# A nanobody against ribosomal protein uS10

The starting design was a nanobody modelled against small ribosomal subunit protein uS10, lying across a helix, a strand and the loop between them. No experiments were involved: all structures and binding effects were computational predictions.

Target sequence: MSQQARVRLAGTSPEDLDDICADVREIANKTGVELSGPVPLPTKTLEVPSRKSPDGEGTATWEHWEMRVHKRLIDIDADERALRQLMRIQVPNDVSIEIVLED

Starting nanobody: QVQLVESGGALVQPGGSLRLSCAASGFTSSISIMRWYRQAPGKEREWVAGILLSSGLTSYEDSVKGRFTISRDDARNTVYLQMNSLKPEDTAVYYCAANGVRPPPPGGRGLYWGQGTQVTVSS

Predicted structure:
């Protein structure tokens, strides 16, 4: 049984992501399972169009506000003890976490 | 983007049972993990139980193991916490929380909270 759990993290604070990655590594150490990563994935830049101001031509000029979404990928052996501890990780409001069992 | 509403909190006697519900609405397909927390007066919020929606795997805090059961009804986007053999130390506001699988672009959140439901165990 070589099933792995893939942990995908995304958030606006790379420091918060790195803290969670450290928590995942500690779980792997405590449970004696293999861990791969964390791998930083490409940062996604999200733009929110907003009206800068109307100009004299009656055409709206747009300006862009950016939000950067940092991502991390971790693979960890799908040991039930490790998975149960992963579900206990305290996750800040700016971080999303997905755990999927994969082969 | 995801809204969570807890219900079912009540005053019960020691040894009694109670079932809490957490109904999710909005982008519920973006939820990875559903969790229950509780906070007693003057104490920090503590994790109680969780369920991984992709597999149904459950996990419990040691003090509730064997007494509490987390379960789900995917058709209703609802997670339950069945609480049996209740003790006065279980008295707390119980919160449902959900971990999202992706940040939505503007104003995205990775963790969503309900407003809580009060459970009081007293004779």
């Amino acid at each position: 049984m070589s099933q792995q759990a893939r942990v995908r993290l995304a958030g606006t604070s790379p420091e918060d992501l790195d803290d969670i990655c450290a928590d995942v590594r500690e779980i792997a150490n405590k449970t004696g399972v293999e861990l791969s990563g964390p791998v930083p994935l490409p940062t996604k830049t999200l733009e929110v169009p907003s009206r800068k101001s109307p100009d004299g031509e009656g055409t709206a000029t747009w300006e862009h506000w950016e939000m950067r979404v940092h991502k991390r990928l971790i693979d960890i052996d799908a040991d039930e003890r490790a998975l149960r501890q992963l579900m206990r990780i305290q996750v800040p409001n700016d971080v999303s976490i997905e755990i999927v069992l994969e082969d | 983007q995801v809204q969570l509403v807890e219900s079912g909190g009540a005053l019960v006697q020691p040894g009694g049972s109670l079932r809490l519900s957490c109904a999710a609405s909005g982008f519920t397909s973006s939820i990875s993990i559903m969790r229950w927390y509780r906070q007693a007066p003057g104490k920090e919020r503590e994790w109680v139980a969780g369920i991984l929606l992709s597999s149904g795997l459950t996990s419990y805090e040691d003090s509730v193991k064997g007494r509490f059961t987390i379960s789900r009804d995917d058709a209703r986007n609802t997670v339950y916490l069945q609480m049996n053999s209740l003790k006065p130390e279980d008295t707390a506001v119980y919160y449902c929380a959900a971990n999202g699988v992706r940040p939505p672009p503007p104003g995205g959140r990775g963790l969503y909270w309900g407003q809580g439901t009060q459970v009081t165990v007293s004779s």

Residues are numbered sequentially along each chain, not by an antibody scheme. Binder Trp47, Leu57 and Ser59 rested on the target helix spanning Glu80 to Arg88, and binder Arg35 hydrogen-bonded to the backbone near its end. Binder Ile33, Leu52 and Asn99 covered the strand at target Ile97 and Ile99, while CDR3 reached the loop at target Asn93.

## The target strand and its neighbors

The p.Arg102Phe substitution enhanced predicted affinity for the target. In CDR3, the arginine had only grazed target Ser96, whereas the phenylalanine packed against target Arg8, Leu9 and Ala10. A neutral ring probably suited this partly nonpolar patch better than a positive charge near Arg8. Although binder Val101 and Pro103 lost some packing, the variant became the best design so far.

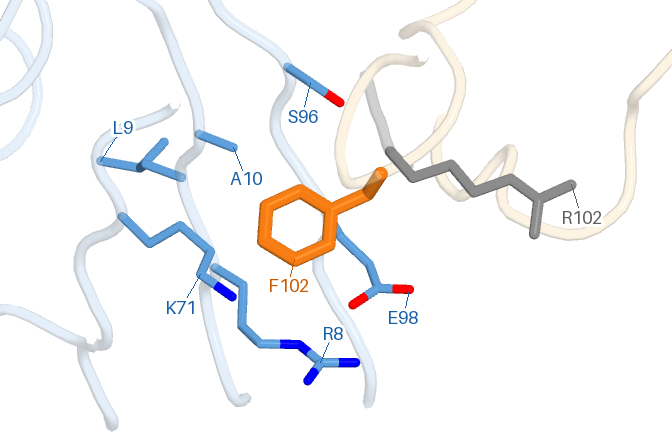
The p.Arg102Phe site, with the old side chain gray, the new one orange, and target residues including Arg8, Leu9 and Ala10 blue. The close-ups each come from a single predicted structure, whose polar contacts are dashed; the text goes by what most predictions agree on, which may be fewer bonds.

For the p.Ser32Leu variant, modelled binding showed a loss relative to the best design so far. This CDR1 serine had touched target Glu98 and hydrogen-bonded to the backbone of target Ile99. Leucine kept the packing but had no hydroxyl to make the bond, a likely reason for the decline. Serine was retained.

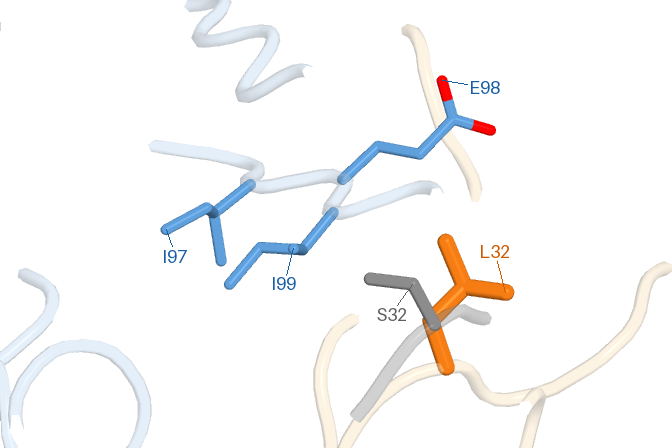
The p.Ser32Leu mutation beside target Ile97, Glu98 and Ile99.

## The helix and the adjoining loop

In mutant p.Leu57Ala/p.Gly110Tyr, predicted binding was greatly enhanced. In CDR3, Tyr110 kept glycine's backbone hydrogen bond to target Asn93 and added packing against target Asp94, Val95 and Ser96. In CDR2, Ala57 gave up most of leucine's contact with the helix, but binder Trp47 and Leu52 gained contact with target Met87. The ring may have covered unused surface while the smaller alanine let its neighbors settle, outweighing a few hydrogen bonds lost elsewhere. Their contributions could not be separated, and both mutations were carried forward.

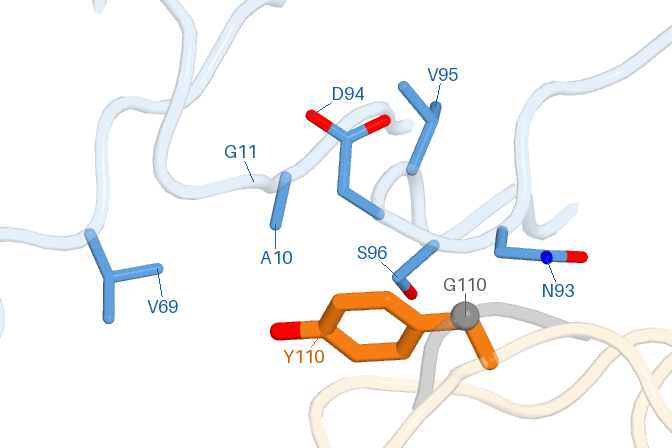
The p.Gly110Tyr mutation with target Asn93, Asp94, Val95 and Ser96.

The p.Ile33Tyr/p.Arg35Phe substitutions sharply reduced predicted affinity. In CDR1, Ile33 had packed against target Ile99, and Arg35 had hydrogen-bonded to the backbone of target Met87 and Ile89. The variant could not be placed reliably on the target, so its contacts were unknown. Phenylalanine cannot donate those bonds, and either ring might have crowded the interface. The pair was dropped.

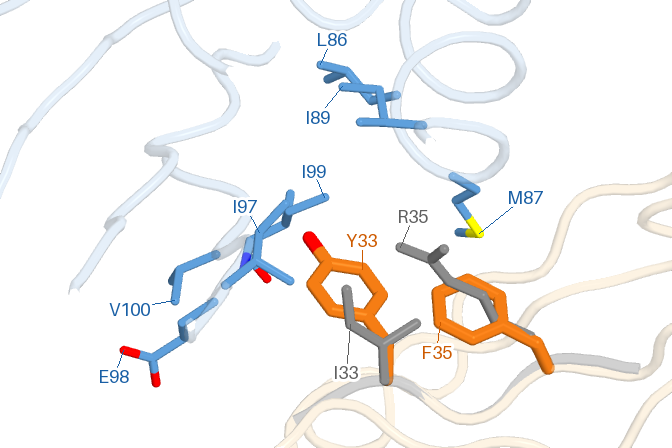
The p.Ile33Tyr/p.Arg35Phe variant laid onto the earlier design's pose, near target Met87, Ile89 and Ile99.

Computed binding for the p.Ala57Ser/p.Tyr110Pro variant fell far below that of the best design so far. Binder Ser57, like alanine, only brushed the target. Binder Pro110 still packed along the target loop, but the backbone hydrogen bond to Asn93 disappeared. Proline's missing amide hydrogen and constrained backbone offered a plausible cause, although the serine could not be cleared. Neither was kept.

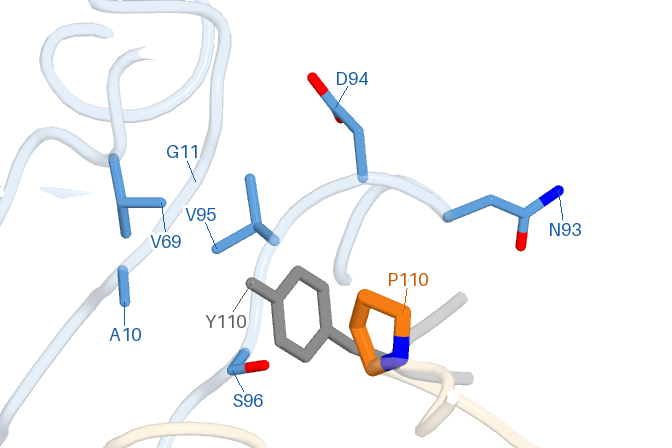
The p.Tyr110Pro mutation alongside target Asn93 through Ser96.

Mutant p.Gly50Ala/p.Leu111Tyr had greatly diminished predicted binding. Gly50 in CDR2 had lain just within reach of target Met87, and Leu111 in CDR3 had rested against target Asn93. No trustworthy model of the complex emerged. Both mutations added bulk, so crowding at either site was possible, and both were discarded.

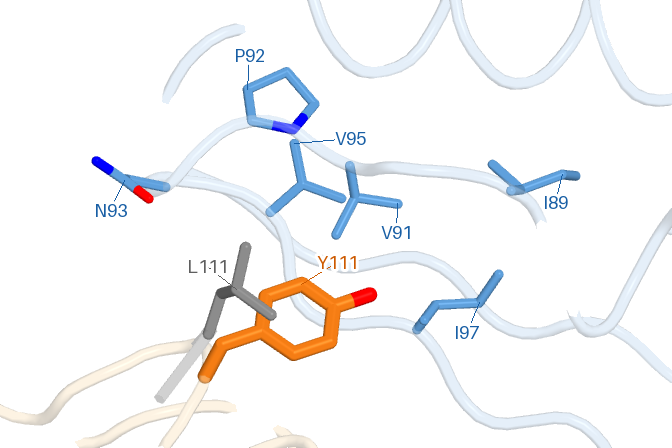
The p.Leu111Tyr mutation near target Val91, Pro92 and Asn93.

The p.Phe102Asp/p.Tyr110Gly substitutions strongly reduced computed affinity. Binder Phe102, which by now lay against target Lys44, Leu46 and Val69, gave way to an aspartate that merely skimmed target Ser96. Binder Gly110 kept the backbone bond to target Asn93 but lost the ring's packing. The result suggested that side-chain coverage by CDR3 mattered, without showing which ring mattered more. Both rings stayed.

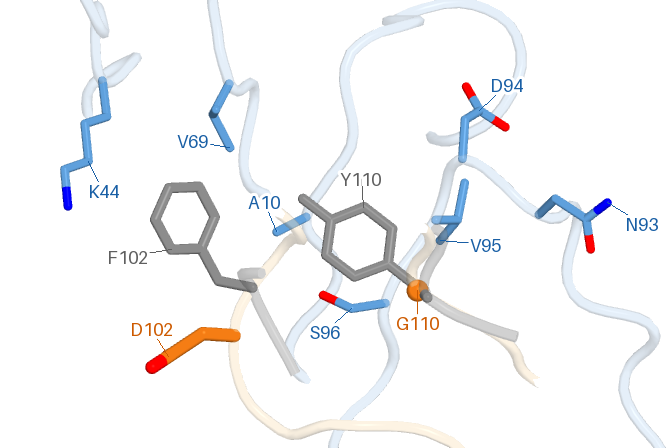
The p.Phe102Asp/p.Tyr110Gly mutations with target Lys44, Val69 and Asn93 through Ser96.

For the p.Gly50Leu variant, the prediction was a large loss of binding relative to the best design so far. The glycine had made only marginal contact with target Met87, and with leucine the binder's placement became uncertain. The position probably had little room for a side chain, which would also fit the earlier variant containing Ala50. A lightly contacting glycine need not mark a cavity, and this one was retained.

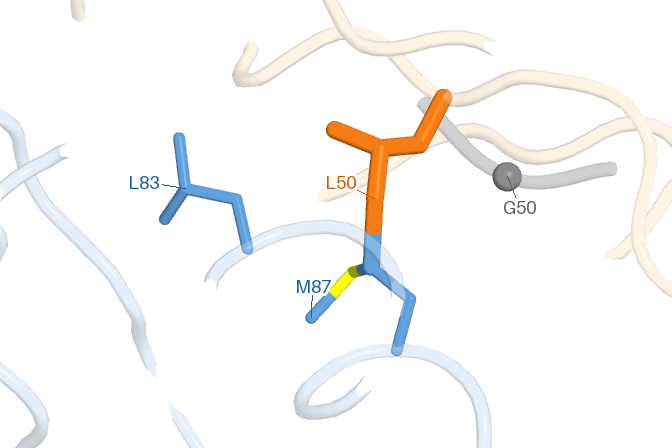
The p.Gly50Leu mutation facing target Leu83 and Met87.

In mutant p.Arg35Met, modelled binding was severely diminished. Methionine scarcely reached target Met87 and could not replace arginine's hydrogen bonds to the backbone of target Met87 and Ile89. Carbonyl groups near the end of a helix are good partners for a positively charged donor, so a long side chain alone was apparently insufficient. Binder Arg35 stayed.

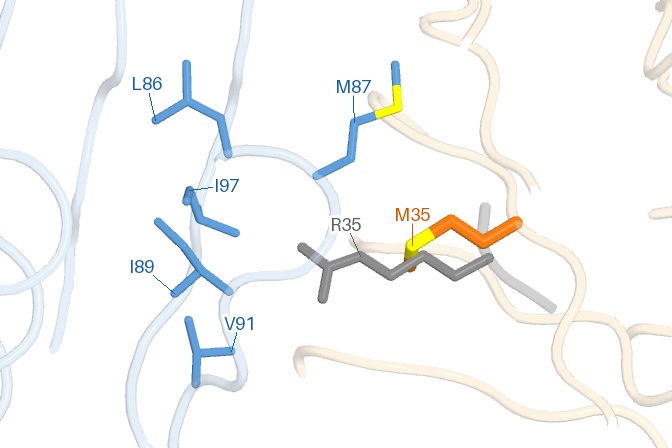
The p.Arg35Met mutation near target Leu86, Met87 and Ile89.

The p.Leu111Asp substitution reduced predicted affinity. Both side chains packed against target Asn93, although binder Phe102 lost its contact with target Lys44 in the variant. The local contacts did not explain the decline; the cost of partly removing a carboxylate from water was one possibility. Leucine was kept.

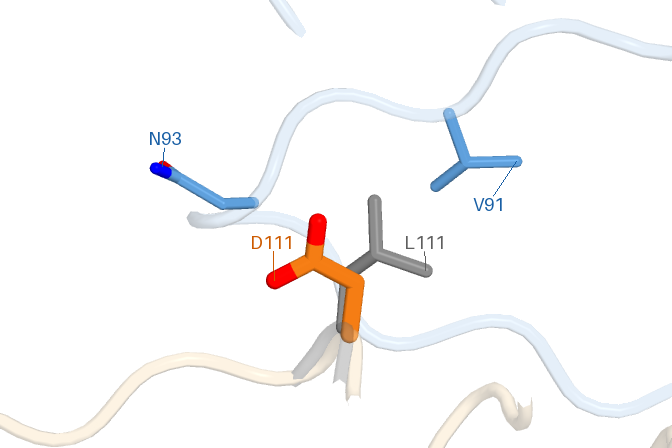
The p.Leu111Asp mutation beside target Val91 and Asn93.

## CDR3 and CDR2 along the strand and helix

Modelled binding for the p.Gly100Phe variant showed a gain over the best design so far. The CDR3 glycine had made a backbone hydrogen bond to target Ser96, whereas phenylalanine only grazed target Ser96 and Ile97. These contacts did not account for the gain, though replacing a flexible glycine may have steadied the loop. The mutation was carried forward.

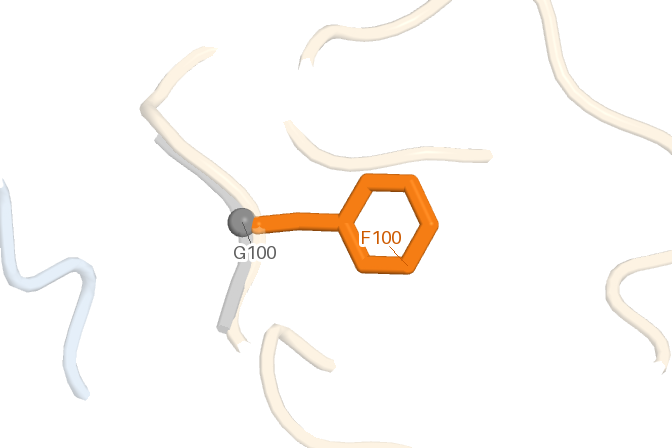
The p.Gly100Phe mutation, with no target residue close enough to be drawn.

In mutant p.Thr58Ser/p.Phe100Leu, predicted binding was essentially preserved. Binder position 58 remained at the fringe of the helix near target Met87, and binder Leu100 regained the backbone bond to target Ser96. An aromatic ring thus seemed dispensable at position 100, but the pair offered no clear advantage and was not adopted.

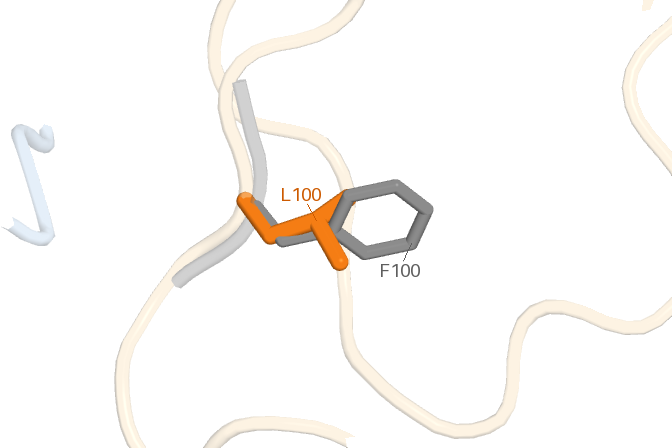
The p.Phe100Leu mutation of the paired variant, with no target residue near enough to show.

The p.Thr58Arg substitution was about neutral with respect to predicted affinity. Like threonine, the arginine in CDR2 made only glancing contact with target Met87. Its extra length and charge found no new partner, consistent with a tolerant, peripheral position. Threonine remained.

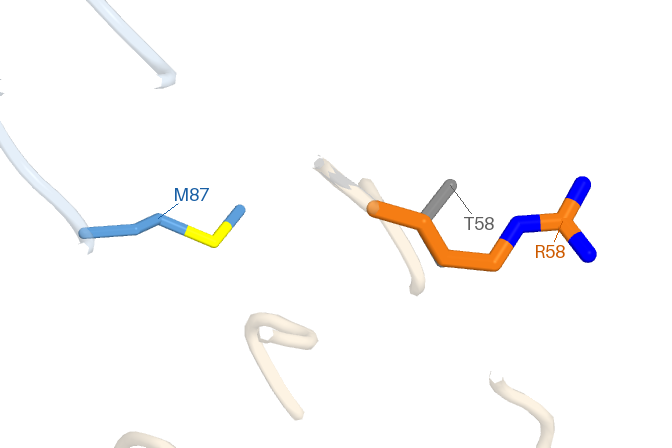
The p.Thr58Arg mutation near target Met87.

For the p.Phe100Tyr variant, computed binding was roughly level with the best design so far. Either ring only brushed target Ser96 and Ile97, and the added hydroxyl formed no hydrogen bond with the target. The binder kept Phe100.

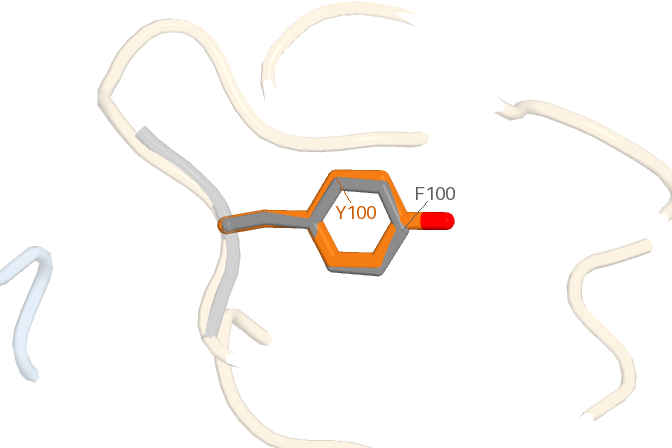
The p.Phe100Tyr mutation, with no target residue within drawing distance.

Mutant p.Val101Met showed broadly preserved binding in the prediction. Methionine packed against target Glu98 as valine had, and neighboring binder Phe102 picked up contact with target Leu46. The longer side chain appeared to do the same job, so valine stayed.

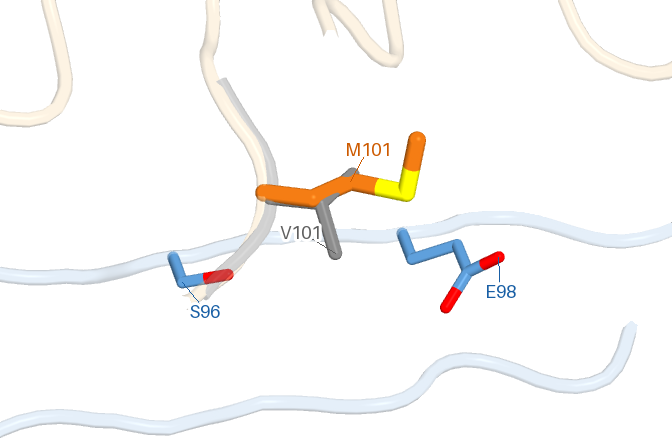
The p.Val101Met mutation beside target Ser96 and Glu98.

The p.Phe100Leu substitution, made alone, was approximately neutral for modelled affinity. The backbone bond to target Ser96 returned, again without clear benefit. This supported the view that binder position 100 accepted several large, uncharged residues. The best design so far was unchanged.

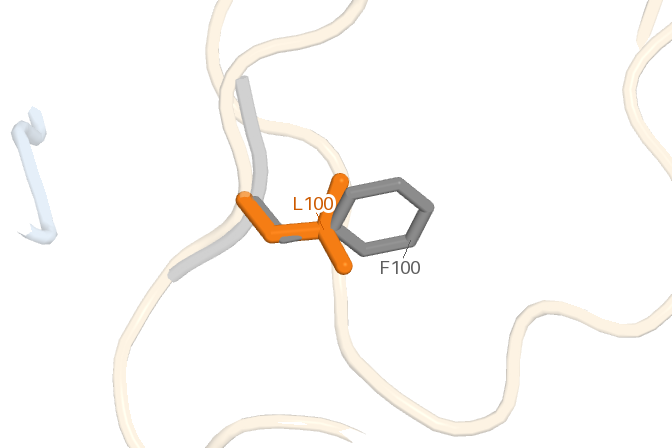
The single p.Phe100Leu mutation, with no target residue close enough to appear.

For the p.Leu52Gln/p.Asn99Ile variant, predicted binding showed a large loss against the best design so far. Binder Leu52 had bridged helix and strand through target Met87, Ile99 and Leu101, while binder Asn99 had lain against target Ile97. The variant yielded no dependable bound structure. A polar amide would probably suit leucine's hydrophobic patch poorly, but the branched isoleucine might also have disturbed CDR3. Neither mutation was kept.

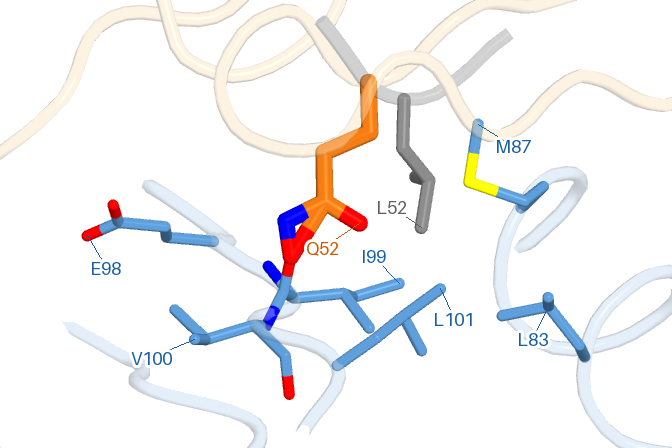
The p.Leu52Gln mutation among target Met87, Ile99 and Leu101.

In mutant p.Phe100Glu, computed binding was diminished. Glutamate made the backbone bond to target Ser96, but binder Arg109 and Leu111 both lost their packing against target Asn93. Since glycine, leucine and glutamate all formed that bond and fared differently, it was a poor guide to the outcome. The negative charge may instead have altered the shape of CDR3. Phenylalanine was retained.

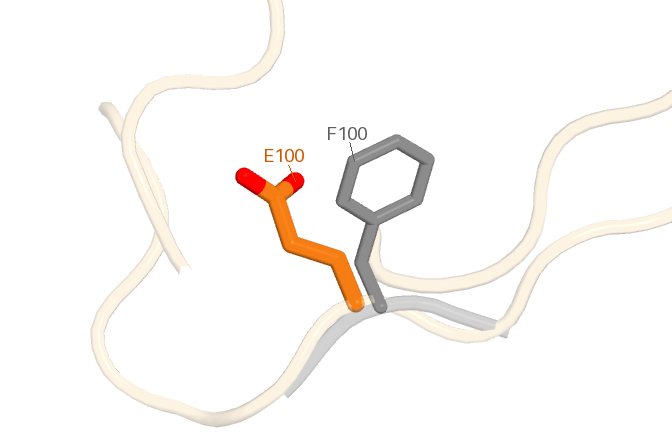
The p.Phe100Glu mutation, with no target residue near enough to draw.

The p.Ser54Phe substitution left predicted affinity about the same. The CDR2 serine had skimmed target Ile99 and Val100, whereas the ring packed against target Glu98. Meanwhile, binder Ser32 lost its packing against that glutamate and binder Ser59 its packing against target Arg84, so gains and losses may have cancelled. Serine stayed.

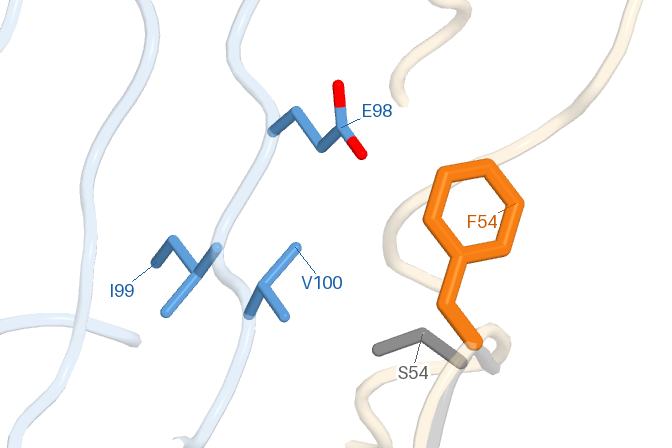
The p.Ser54Phe mutation beside target Glu98, Ile99 and Val100.

## The interface as a whole

The best design overall carried p.Leu57Ala/p.Gly100Phe/p.Arg102Phe/p.Gly110Tyr. Its predicted binding was far better than that of the starting design, and its interface was modelled with confidence.

Final nanobody: QVQLVESGGALVQPGGSLRLSCAASGFTSSISIMRWYRQAPGKEREWVAGILLSSGATSYEDSVKGRFTISRDDARNTVYLQMNSLKPEDTAVYYCAANFVFPPPPGGRYLYWGQGTQVTVSS

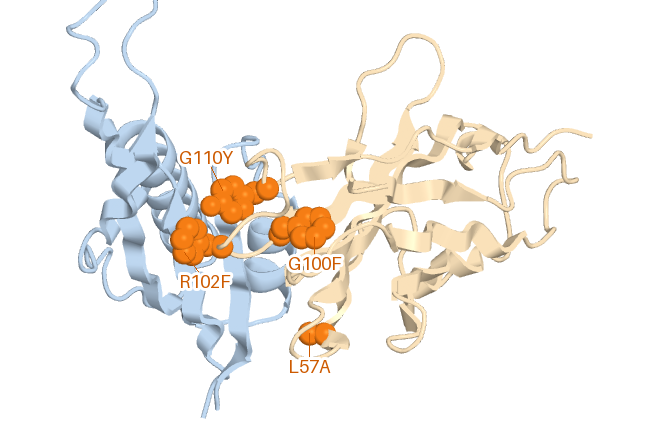
The whole final complex, with the target pale blue, the binder pale orange, and side chains that differ from the start as orange spheres.

The predictions favored a binder that hydrogen-bonded to the target's backbone and covered the surface beside it. The bonds came from arginine at binder position 35, serine at 32 and the main chain at 110. For coverage, phenylalanine was favored at 102, near target Lys44 and Val69, and leucine at 111, against target Asn93. Tyrosine at binder position 110 was favored together with alanine at 57. Hydrophobic binder Ile33 and Leu52 lay over target Ile99, though each was tested only in a paired variant. Binder position 100 did best with a large, uncharged side chain, while 54, 58 and 101 tolerated the replacements tried.

The predictions argued against bulk at binder position 50, loss of the hydrogen-bonding groups at 32 or 35, and acidic residues at 100 or 111. On the evidence of paired mutations, they also discouraged proline at 110 and removal of the rings at 102 and 110.